A nanobody against Clostridium ribose 5-phosphate isomerase

The starting design is a 122-residue nanobody set against a largely helical surface of ribose 5-phosphate isomerase from Clostridium, possibly a single domain of the enzyme. All structures and binding effects here are predictions from computer models, not measurements.

Target: MYNSNKYENIISAICKVKGITKEELYKILKDKDCKYLMFLLLNKNKCLNIDFINRDFSINSKRIVNNNIRKAQEKLLINKEFREIYFGLQDELDKRCDI

Starting design: QVQLVESGGGLVQAGGSLRLSCAASGRNFSDLSIGWFRQAPGKERDIVAAIFSSGGRTYYADSVKGRFTISRDNAKNTVYLQMNSLKPEDTAVYYCNALYKDLVTGNLRFSWGQGTQVTVSS

Predicted complex (target, then binder):
Amino acid sequence: MYNSNKYENIISAICKVKGITKEELYKILKDKDCKYLMFLLLNKNKCLNIDFINRDFSINSKRIVNNNIRKAQEKLLINKEFREIYFGLQDELDKRCDI
Amino acid sequence: QVQLVESGGGLVQAGGSLRLSCAASGRNFSDLSIGWFRQAPGKERDIVAAIFSSGGRTYYADSVKGRFTISRDNAKNTVYLQMNSLKPEDTAVYYCNALYKDLVTGNLRFSWGQGTQVTVSS
């Protein structure tokens, strides 16, 4: 059973790093970096629940989710700034979610 | 978990060609996305080309498009960078890099090779 508290922690961490509110994140699907960070972190933490993603972001296709994960992983390889942000968030979440 | 060894560097005249090799071990090679990076003295390590694990898709930096070709040989667990029409500006230490998932932690990680020197004389 996946942990909804971990899902919310990931969303909050992205908001903090990007300097946006949760409402702004939920409304802004065109910010590809936020979307890529979200999918990478949710996937890593086994929090990719299509119902929560549909509720919060109106994305109800596993194909779209998988496509975004692929594109996000490609960006990690080629973009230094993006990968520094991602690995910083991953480290921070590991500290917060170990409980 | 992933070990990378570069080879094929050397001294070459401008206009010449070299082929770099990046041999990977320690993981299922077909699951790796591999990038070639280069670092000139006093500069940061910059992406040159990448070959992704799915679909054989590639990426090239603008400065090398049309001159460099990245490819993979899954039977030899090796990624190649064919460098043609070399310019003095291509002089750098070339590194290969792999993005992989740590099977114990689930974290995405990078593994770097030791680098191979490419020197292009005019």

Numbering is sequential along each chain, not by an antibody scheme. The binder's Ile47, Ala50, Phe52 and Tyr59 cover the target's Leu77 and Ile78. In CDR3, Leu99, Leu108 and Phe110 lie on target Leu76, Leu77, Arg83, Tyr86 and Phe87, while Asn107 hydrogen-bonds to target Lys44 and Asp94. Salt bridges join binder Glu44 to Lys80 and binder Arg57 to Glu74.

Each variant is compared with the parent, the best design so far. Substituted residues are always the binder's, and the partners they contact are the target's.

1. Relative to the parent, lysine in place of Gly35, histidine in place of Thr105 and isoleucine in place of Leu108 make a far poorer predicted binder. No reliable pose emerges. Gly35 lies close to target Leu77, where a long, charged side chain may not fit, and isoleucine could disturb the packing on Tyr86 and Phe87.

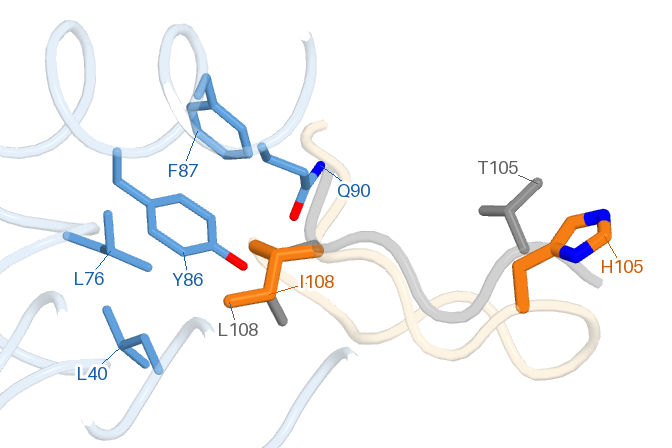
Ile108 and His105, laid onto the parent's pose, with target Leu40, Tyr86 and Phe87 (old side chains gray, new ones orange, target residues blue). Dashes in these pictures mark polar contacts in a single prediction; the text follows the consensus of the predictions, so the two can differ.

2. Leucine in place of Asn107, tryptophan in place of Leu108 and methionine in place of Phe110 are predicted to roughly preserve affinity. Tryptophan extends the packing to target Gln73 and Leu76, and its backbone hydrogen-bonds to Gln90. Methionine keeps phenylalanine's partners, but Leu107 cannot make asparagine's hydrogen bonds to Lys44 and Asp94. Gains and losses may cancel, and the parent stays.

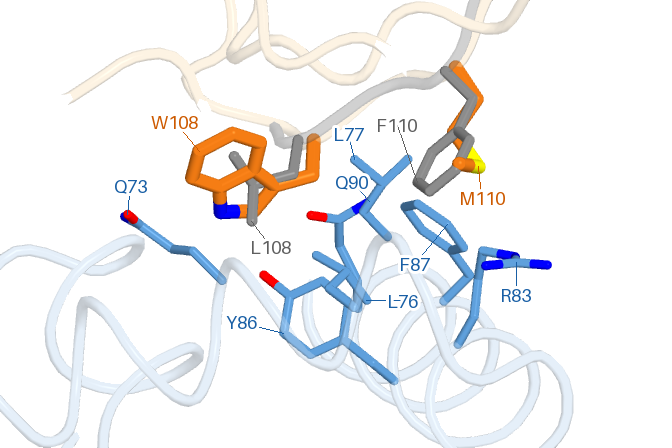
Trp108 and Met110 with target Gln73, Leu76, Arg83, Tyr86 and Phe87.

3. Predicted affinity with methionine in place of Phe52, arginine in place of Tyr59 and phenylalanine in place of Leu108: reduced. The model cannot place this variant with confidence. Both aromatic rings over target Ile78 are gone, and a charge arrives beside that nonpolar residue, which may matter more than the new ring at 108.

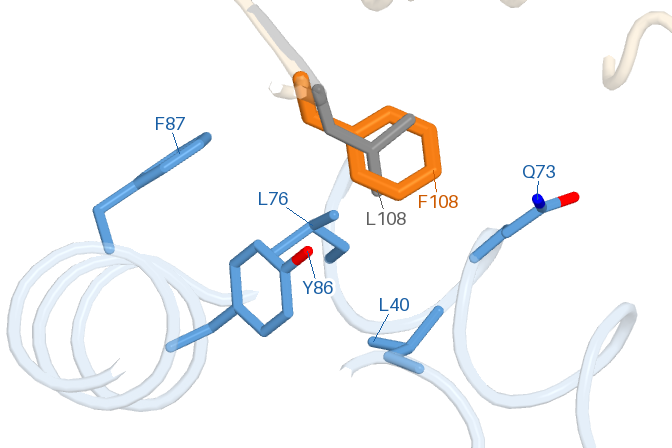
Phe108 with target Leu40, Gln73, Leu76, Tyr86 and Phe87.

4. With asparagine in place of Ser33, arginine in place of Gly106 and tyrosine in place of Leu108, the nanobody is expected to be better able to bind. Tyrosine retains target Tyr86 and Phe87, reaches Leu40 and Leu76, and hydrogen-bonds to Gln73 and, through its backbone, to Gln90. Where glycine only grazed Lys44, arginine packs against Lys44 and Lys46 and hydrogen-bonds to the backbone of Asn43 and Lys44. These additions plausibly outweigh the like charge of Lys46 and the loss of Ala50's packing on Leu77. Asn33 makes little contact. This variant becomes the parent.

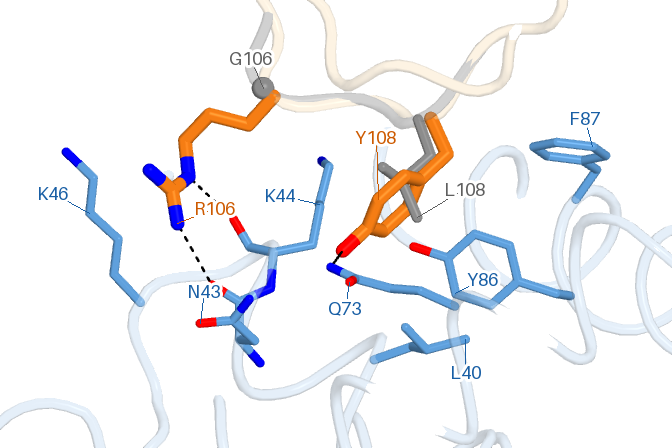
Tyr108 and Arg106 with target Leu40, Asn43, Lys44, Lys46, Gln73 and Tyr86.

5. The takeaway for leucine in place of Phe52, glutamate in place of Tyr108 and leucine in place of Phe110: predicted binding deteriorates sharply. No dependable pose remains. Three rings disappear together, and glutamate brings a charge to the largely nonpolar pocket of target Leu40, Leu76, Tyr86 and Phe87, where burying it would probably be costly.

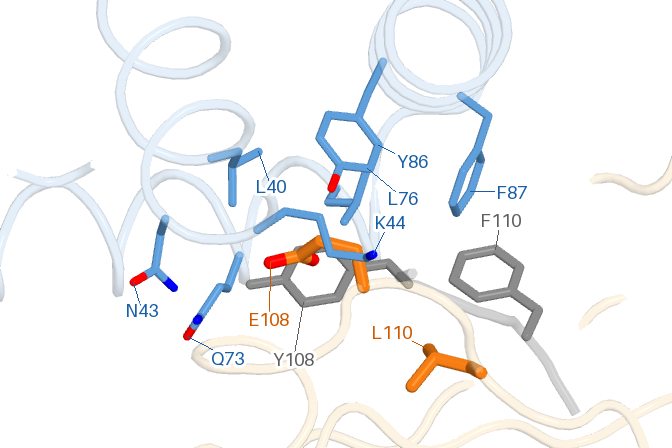
Glu108 and Leu110 with target Leu40, Leu76, Tyr86 and Phe87.

6. Tyrosine in place of Arg57, lysine in place of Asn107 and histidine in place of Tyr108 give a much looser predicted binder than the parent. The pose is unresolved. Tyrosine cannot form the salt bridge to target Glu74, lysine may be repelled by Lys44, and histidine offers less packing surface.

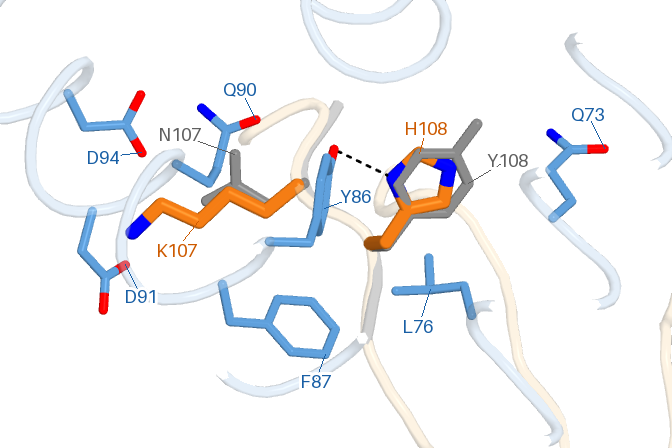
His108 and Lys107 with target Tyr86, Phe87, Gln90 and Asp94.

7. Isoleucine in place of Tyr59 and asparagine in place of Tyr108 make a poorer binder in the model. Isoleucine still rests on target Ile78. Asparagine hydrogen-bonds to Tyr86 but no longer reaches Leu40 or Gln73, and binder Phe37 loses its packing on Leu77. The shorter side chain at 108 seems to underfill the pocket.

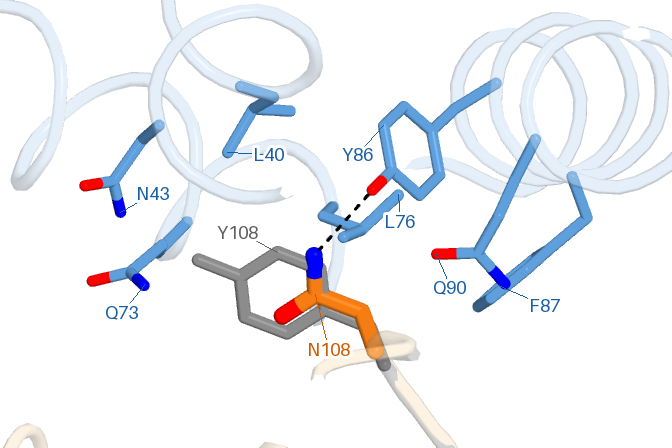
Asn108 with target Leu40, Gln73, Leu76, Tyr86 and Phe87.

8. Serine in place of Leu99 and phenylalanine in place of Asn107 are predicted to reduce affinity greatly. Serine gives up the packing on target Leu76 and Leu77, while phenylalanine leans on Lys44 without hydrogen-bonding to it or to Asp94. The binder shifts, and Tyr108 comes away from Tyr86 and Phe87, suggesting that one or both original residues help seat CDR3.

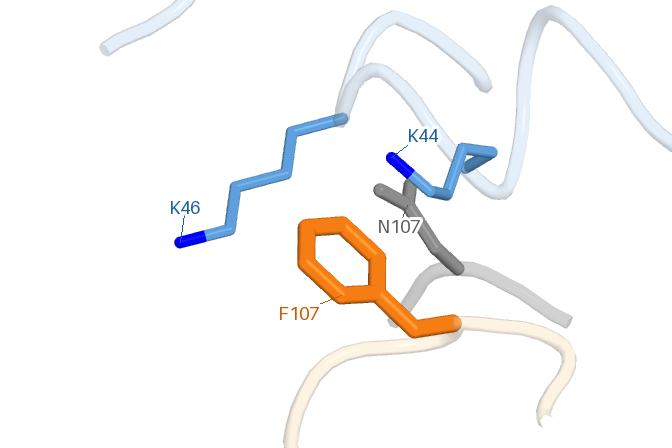
Phe107 with target Lys44 and Lys46, the parent laid onto the new pose.

9. Computed affinity with alanine in place of both Leu99 and Asn107, and isoleucine in place of Phe110: greatly reduced. The model finds no convincing arrangement. Alanine is probably too short to cover target Leu76 and Leu77 from position 99, and at 107 it has no polar group for Lys44 or Asp94.

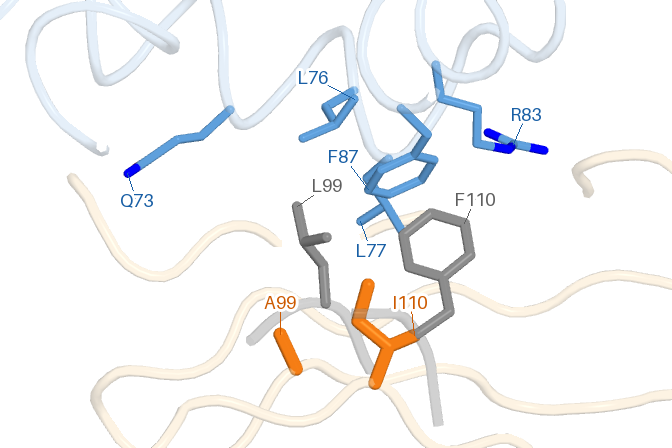
Ile110 and Ala99, laid onto the parent's pose, with target Leu76, Leu77, Arg83 and Phe87.

10. Alanine in place of Gly35, leucine in place of Ala50 and alanine in place of Leu99 are thought to leave the nanobody far less able to bind. Its placement becomes uncertain. All three positions lie by target Leu77, so the variant may crowd that residue at 35 and 50 while leaving a gap at 99.

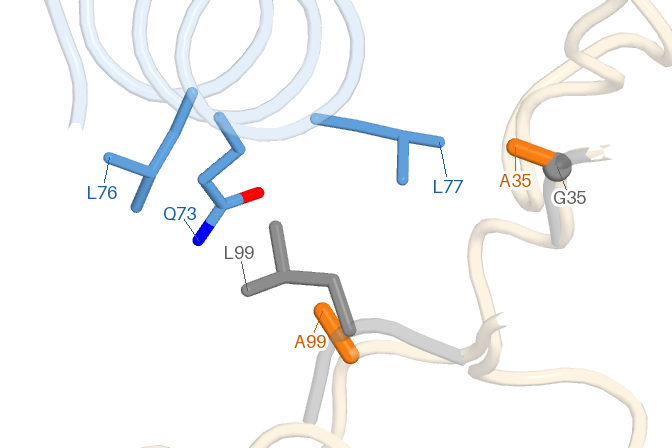
Ala99 and Ala35, laid onto the parent's pose, with target Gln73, Leu76 and Leu77.

11. For leucine in place of Phe52, glutamine in place of Leu99 and tryptophan in place of Arg106, the forecast is that binding deteriorates steeply. No trustworthy pose results. The nonpolar cover of target Leu77 becomes smaller and more polar, and tryptophan is unlikely to reproduce arginine's bonds to the backbone of Asn43 and Lys44.

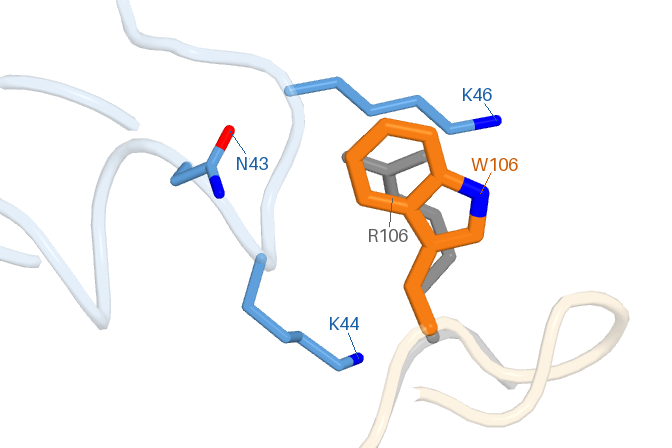
Trp106 with target Asn43, Lys44 and Lys46.

12. Threonine in place of Arg109 and methionine in place of Phe110 yield a tighter predicted binder than the parent. Methionine packs on target Arg83 and Phe87, where phenylalanine met Leu77 and Arg83. Binder Tyr108 releases Phe87 and gains a hydrogen bond to Asn43. Flexible methionine may let the loop settle differently. Neither residue at 109 makes steady contact, though shedding a positive charge could help on this lysine-rich surface. Both substitutions carry forward.

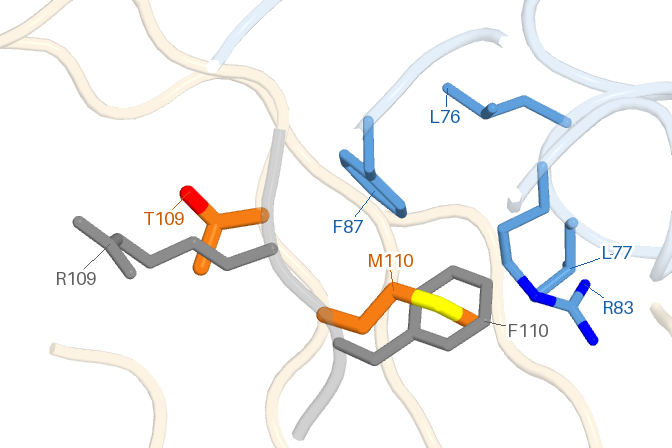
Met110 and Thr109 with target Leu76, Leu77, Arg83 and Phe87.

13. Relative to the parent, valine in place of both Asn33 and Phe52, with proline in place of Leu99, makes a far poorer predicted binder. No pose is credible. Valine probably cannot span target Glu74, Leu77 and Ile78 as Phe52 does, and proline may distort CDR3 where leucine meets Gln73, Leu76 and Leu77.

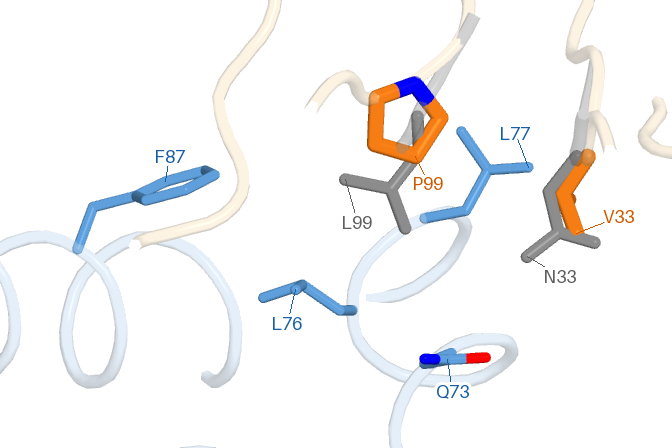
Pro99 and Val33, laid onto the parent's pose, with target Gln73, Leu76 and Leu77.

14. Phenylalanine in place of both Ala50 and Asn107 is predicted to cut affinity severely. The model settles on no reliable complex. Ala50 already packs on target Leu77, so a ring may be too bulky there, and a ring at 107 cannot hydrogen-bond to Lys44 or Asp94.

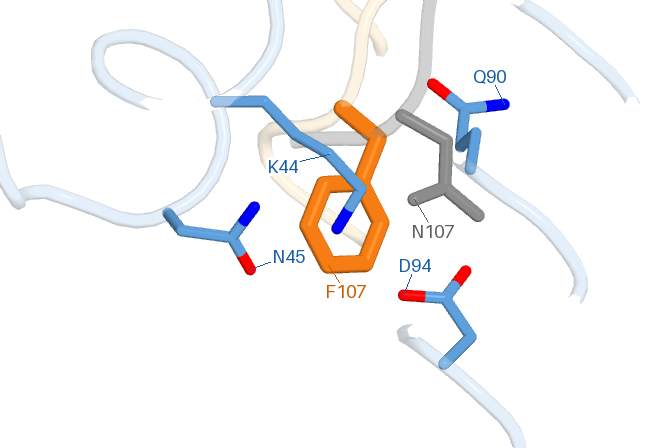
Phe107, laid onto the parent's pose, with target Lys44, Gln90 and Asp94.

15. Predicted affinity with methionine in place of Ile34, proline in place of Ser54 and glutamine in place of Lys101: improved. Old and new residues alike only brush the target, near Leu77, Arg70 and Asn43 respectively. Elsewhere, binder Phe37 gains packing on Arg83, Arg106 is no longer close to the charge of Lys46, and Tyr108 loses its hydrogen bond to Gln73. The contacts do not clearly explain the gain, though removing a positive charge near Lys44 may help. This is the new parent.

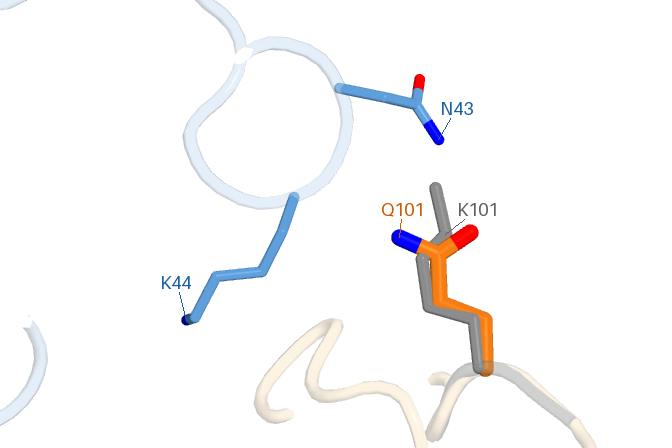
Gln101 with target Asn43 and Lys44.

16. Alanine in place of Phe52, glutamine in place of Asn97 and tyrosine in place of Gln101 are expected to leave the nanobody much less able to bind. The pose is again indeterminate. Positions 97 and 101 have only slight contact in the parent, so losing the ring over target Glu74, Leu77 and Ile78 is the likeliest cause.

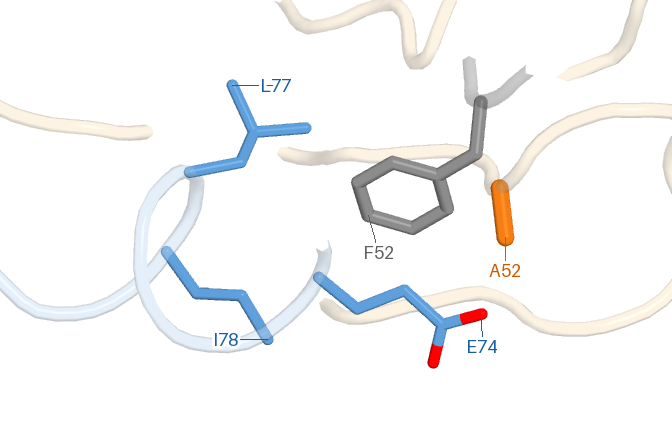
Ala52 with target Glu74, Leu77 and Ile78.

17. The takeaway for histidine in place of Arg57, serine in place of Gln101 and aspartate in place of Arg106: modelled binding deteriorates greatly. Aspartate forms a salt bridge with target Lys46 but forfeits arginine's packing and its bonds to the backbone of Asn43 and Lys44. The salt bridge to Glu74 gives way to a hydrogen bond, Ser101 has no steady contact, and other CDR3 contacts reshuffle. Matching the charge of Lys46 apparently does not repay these losses.

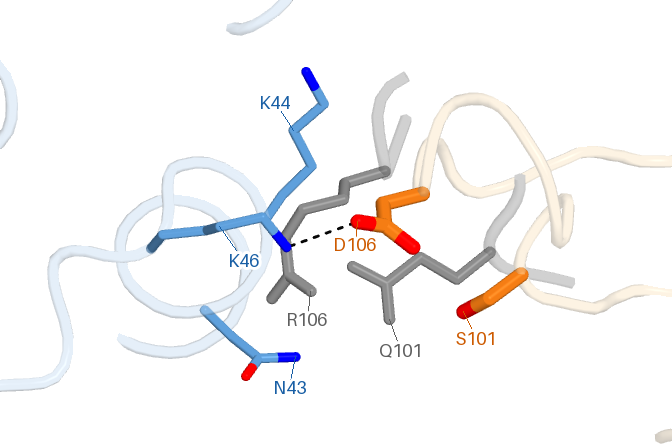
Asp106 and Ser101 with target Asn43, Lys44 and Lys46.

18. Isoleucine in place of Thr105, arginine in place of Tyr108 and valine in place of Thr109 produce a far looser predicted binder than the parent. Arginine pairs with target Asp91 and rests on Phe87, abandoning tyrosine's pocket. The binder shifts, and position 105 loses its backbone hydrogen bond to Lys44. Val109 has no steady contact, and binder Phe37 and Ala50 lose their packing. The new salt bridge seems poor compensation.

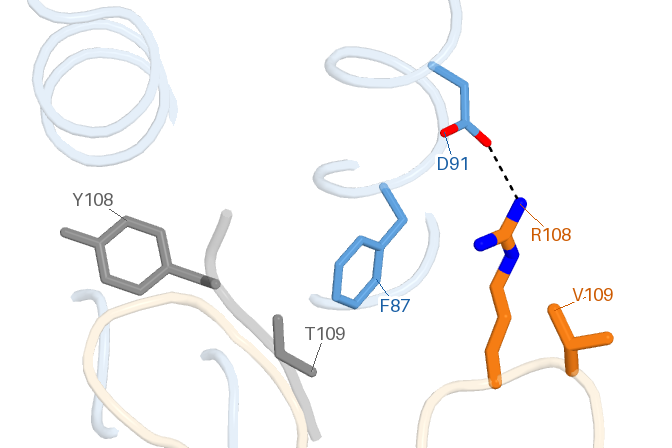
Arg108 and Val109 with target Phe87 and Asp91, the parent laid onto the new pose.

The best design is variant 15, which has a confidently modelled interface and is predicted to bind far better than the start. It carries Asn33, Met34, Pro54, Gln101, Arg106, Tyr108, Thr109 and Met110.

Final design: QVQLVESGGGLVQAGGSLRLSCAASGRNFSDLNMGWFRQAPGKERDIVAAIFSPGGRTYYADSVKGRFTISRDNAKNTVYLQMNSLKPEDTAVYYCNALYQDLVTRNYTMSWGQGTQVTVSS

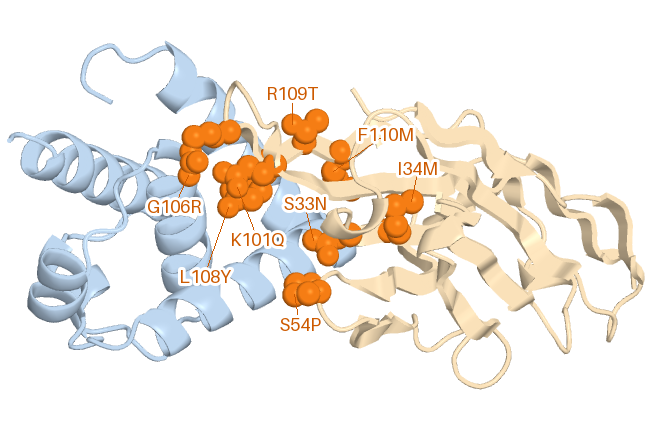
The final complex, with the target pale blue, the binder pale orange and side chains that differ from the start as orange spheres.

Every variant combines substitutions, so preferences at single positions are inferences. The predictions favor a nonpolar cover over target Leu76, Leu77 and Ile78, centered on binder Phe52 and Leu99 and supported by Phe37, Ile47 and Tyr59. Every variant replacing Phe52 or Leu99 fares worse, as does every one enlarging Gly35 or Ala50.

In CDR3, they favor tyrosine at 108, with a ring to pack on target Leu40, Leu76 and Tyr86 and a hydroxyl for nearby polar groups. Tryptophan appears tolerable, while variants with small or charged residues there do poorly. Methionine at 110 suits Arg83 and Phe87. Along the polar edge, the models prefer Arg106 against the backbone of Asn43 and Lys44, and Asn107 between Lys44 and Asp94, although leucine at 107 is tolerated in one combination.

The favored designs keep the salt bridges from binder Arg57 to Glu74 and binder Glu44 to Lys80, and have neutral residues at 101 and 109. The predictions argue against trading established packing and hydrogen bonds for a new charge pair.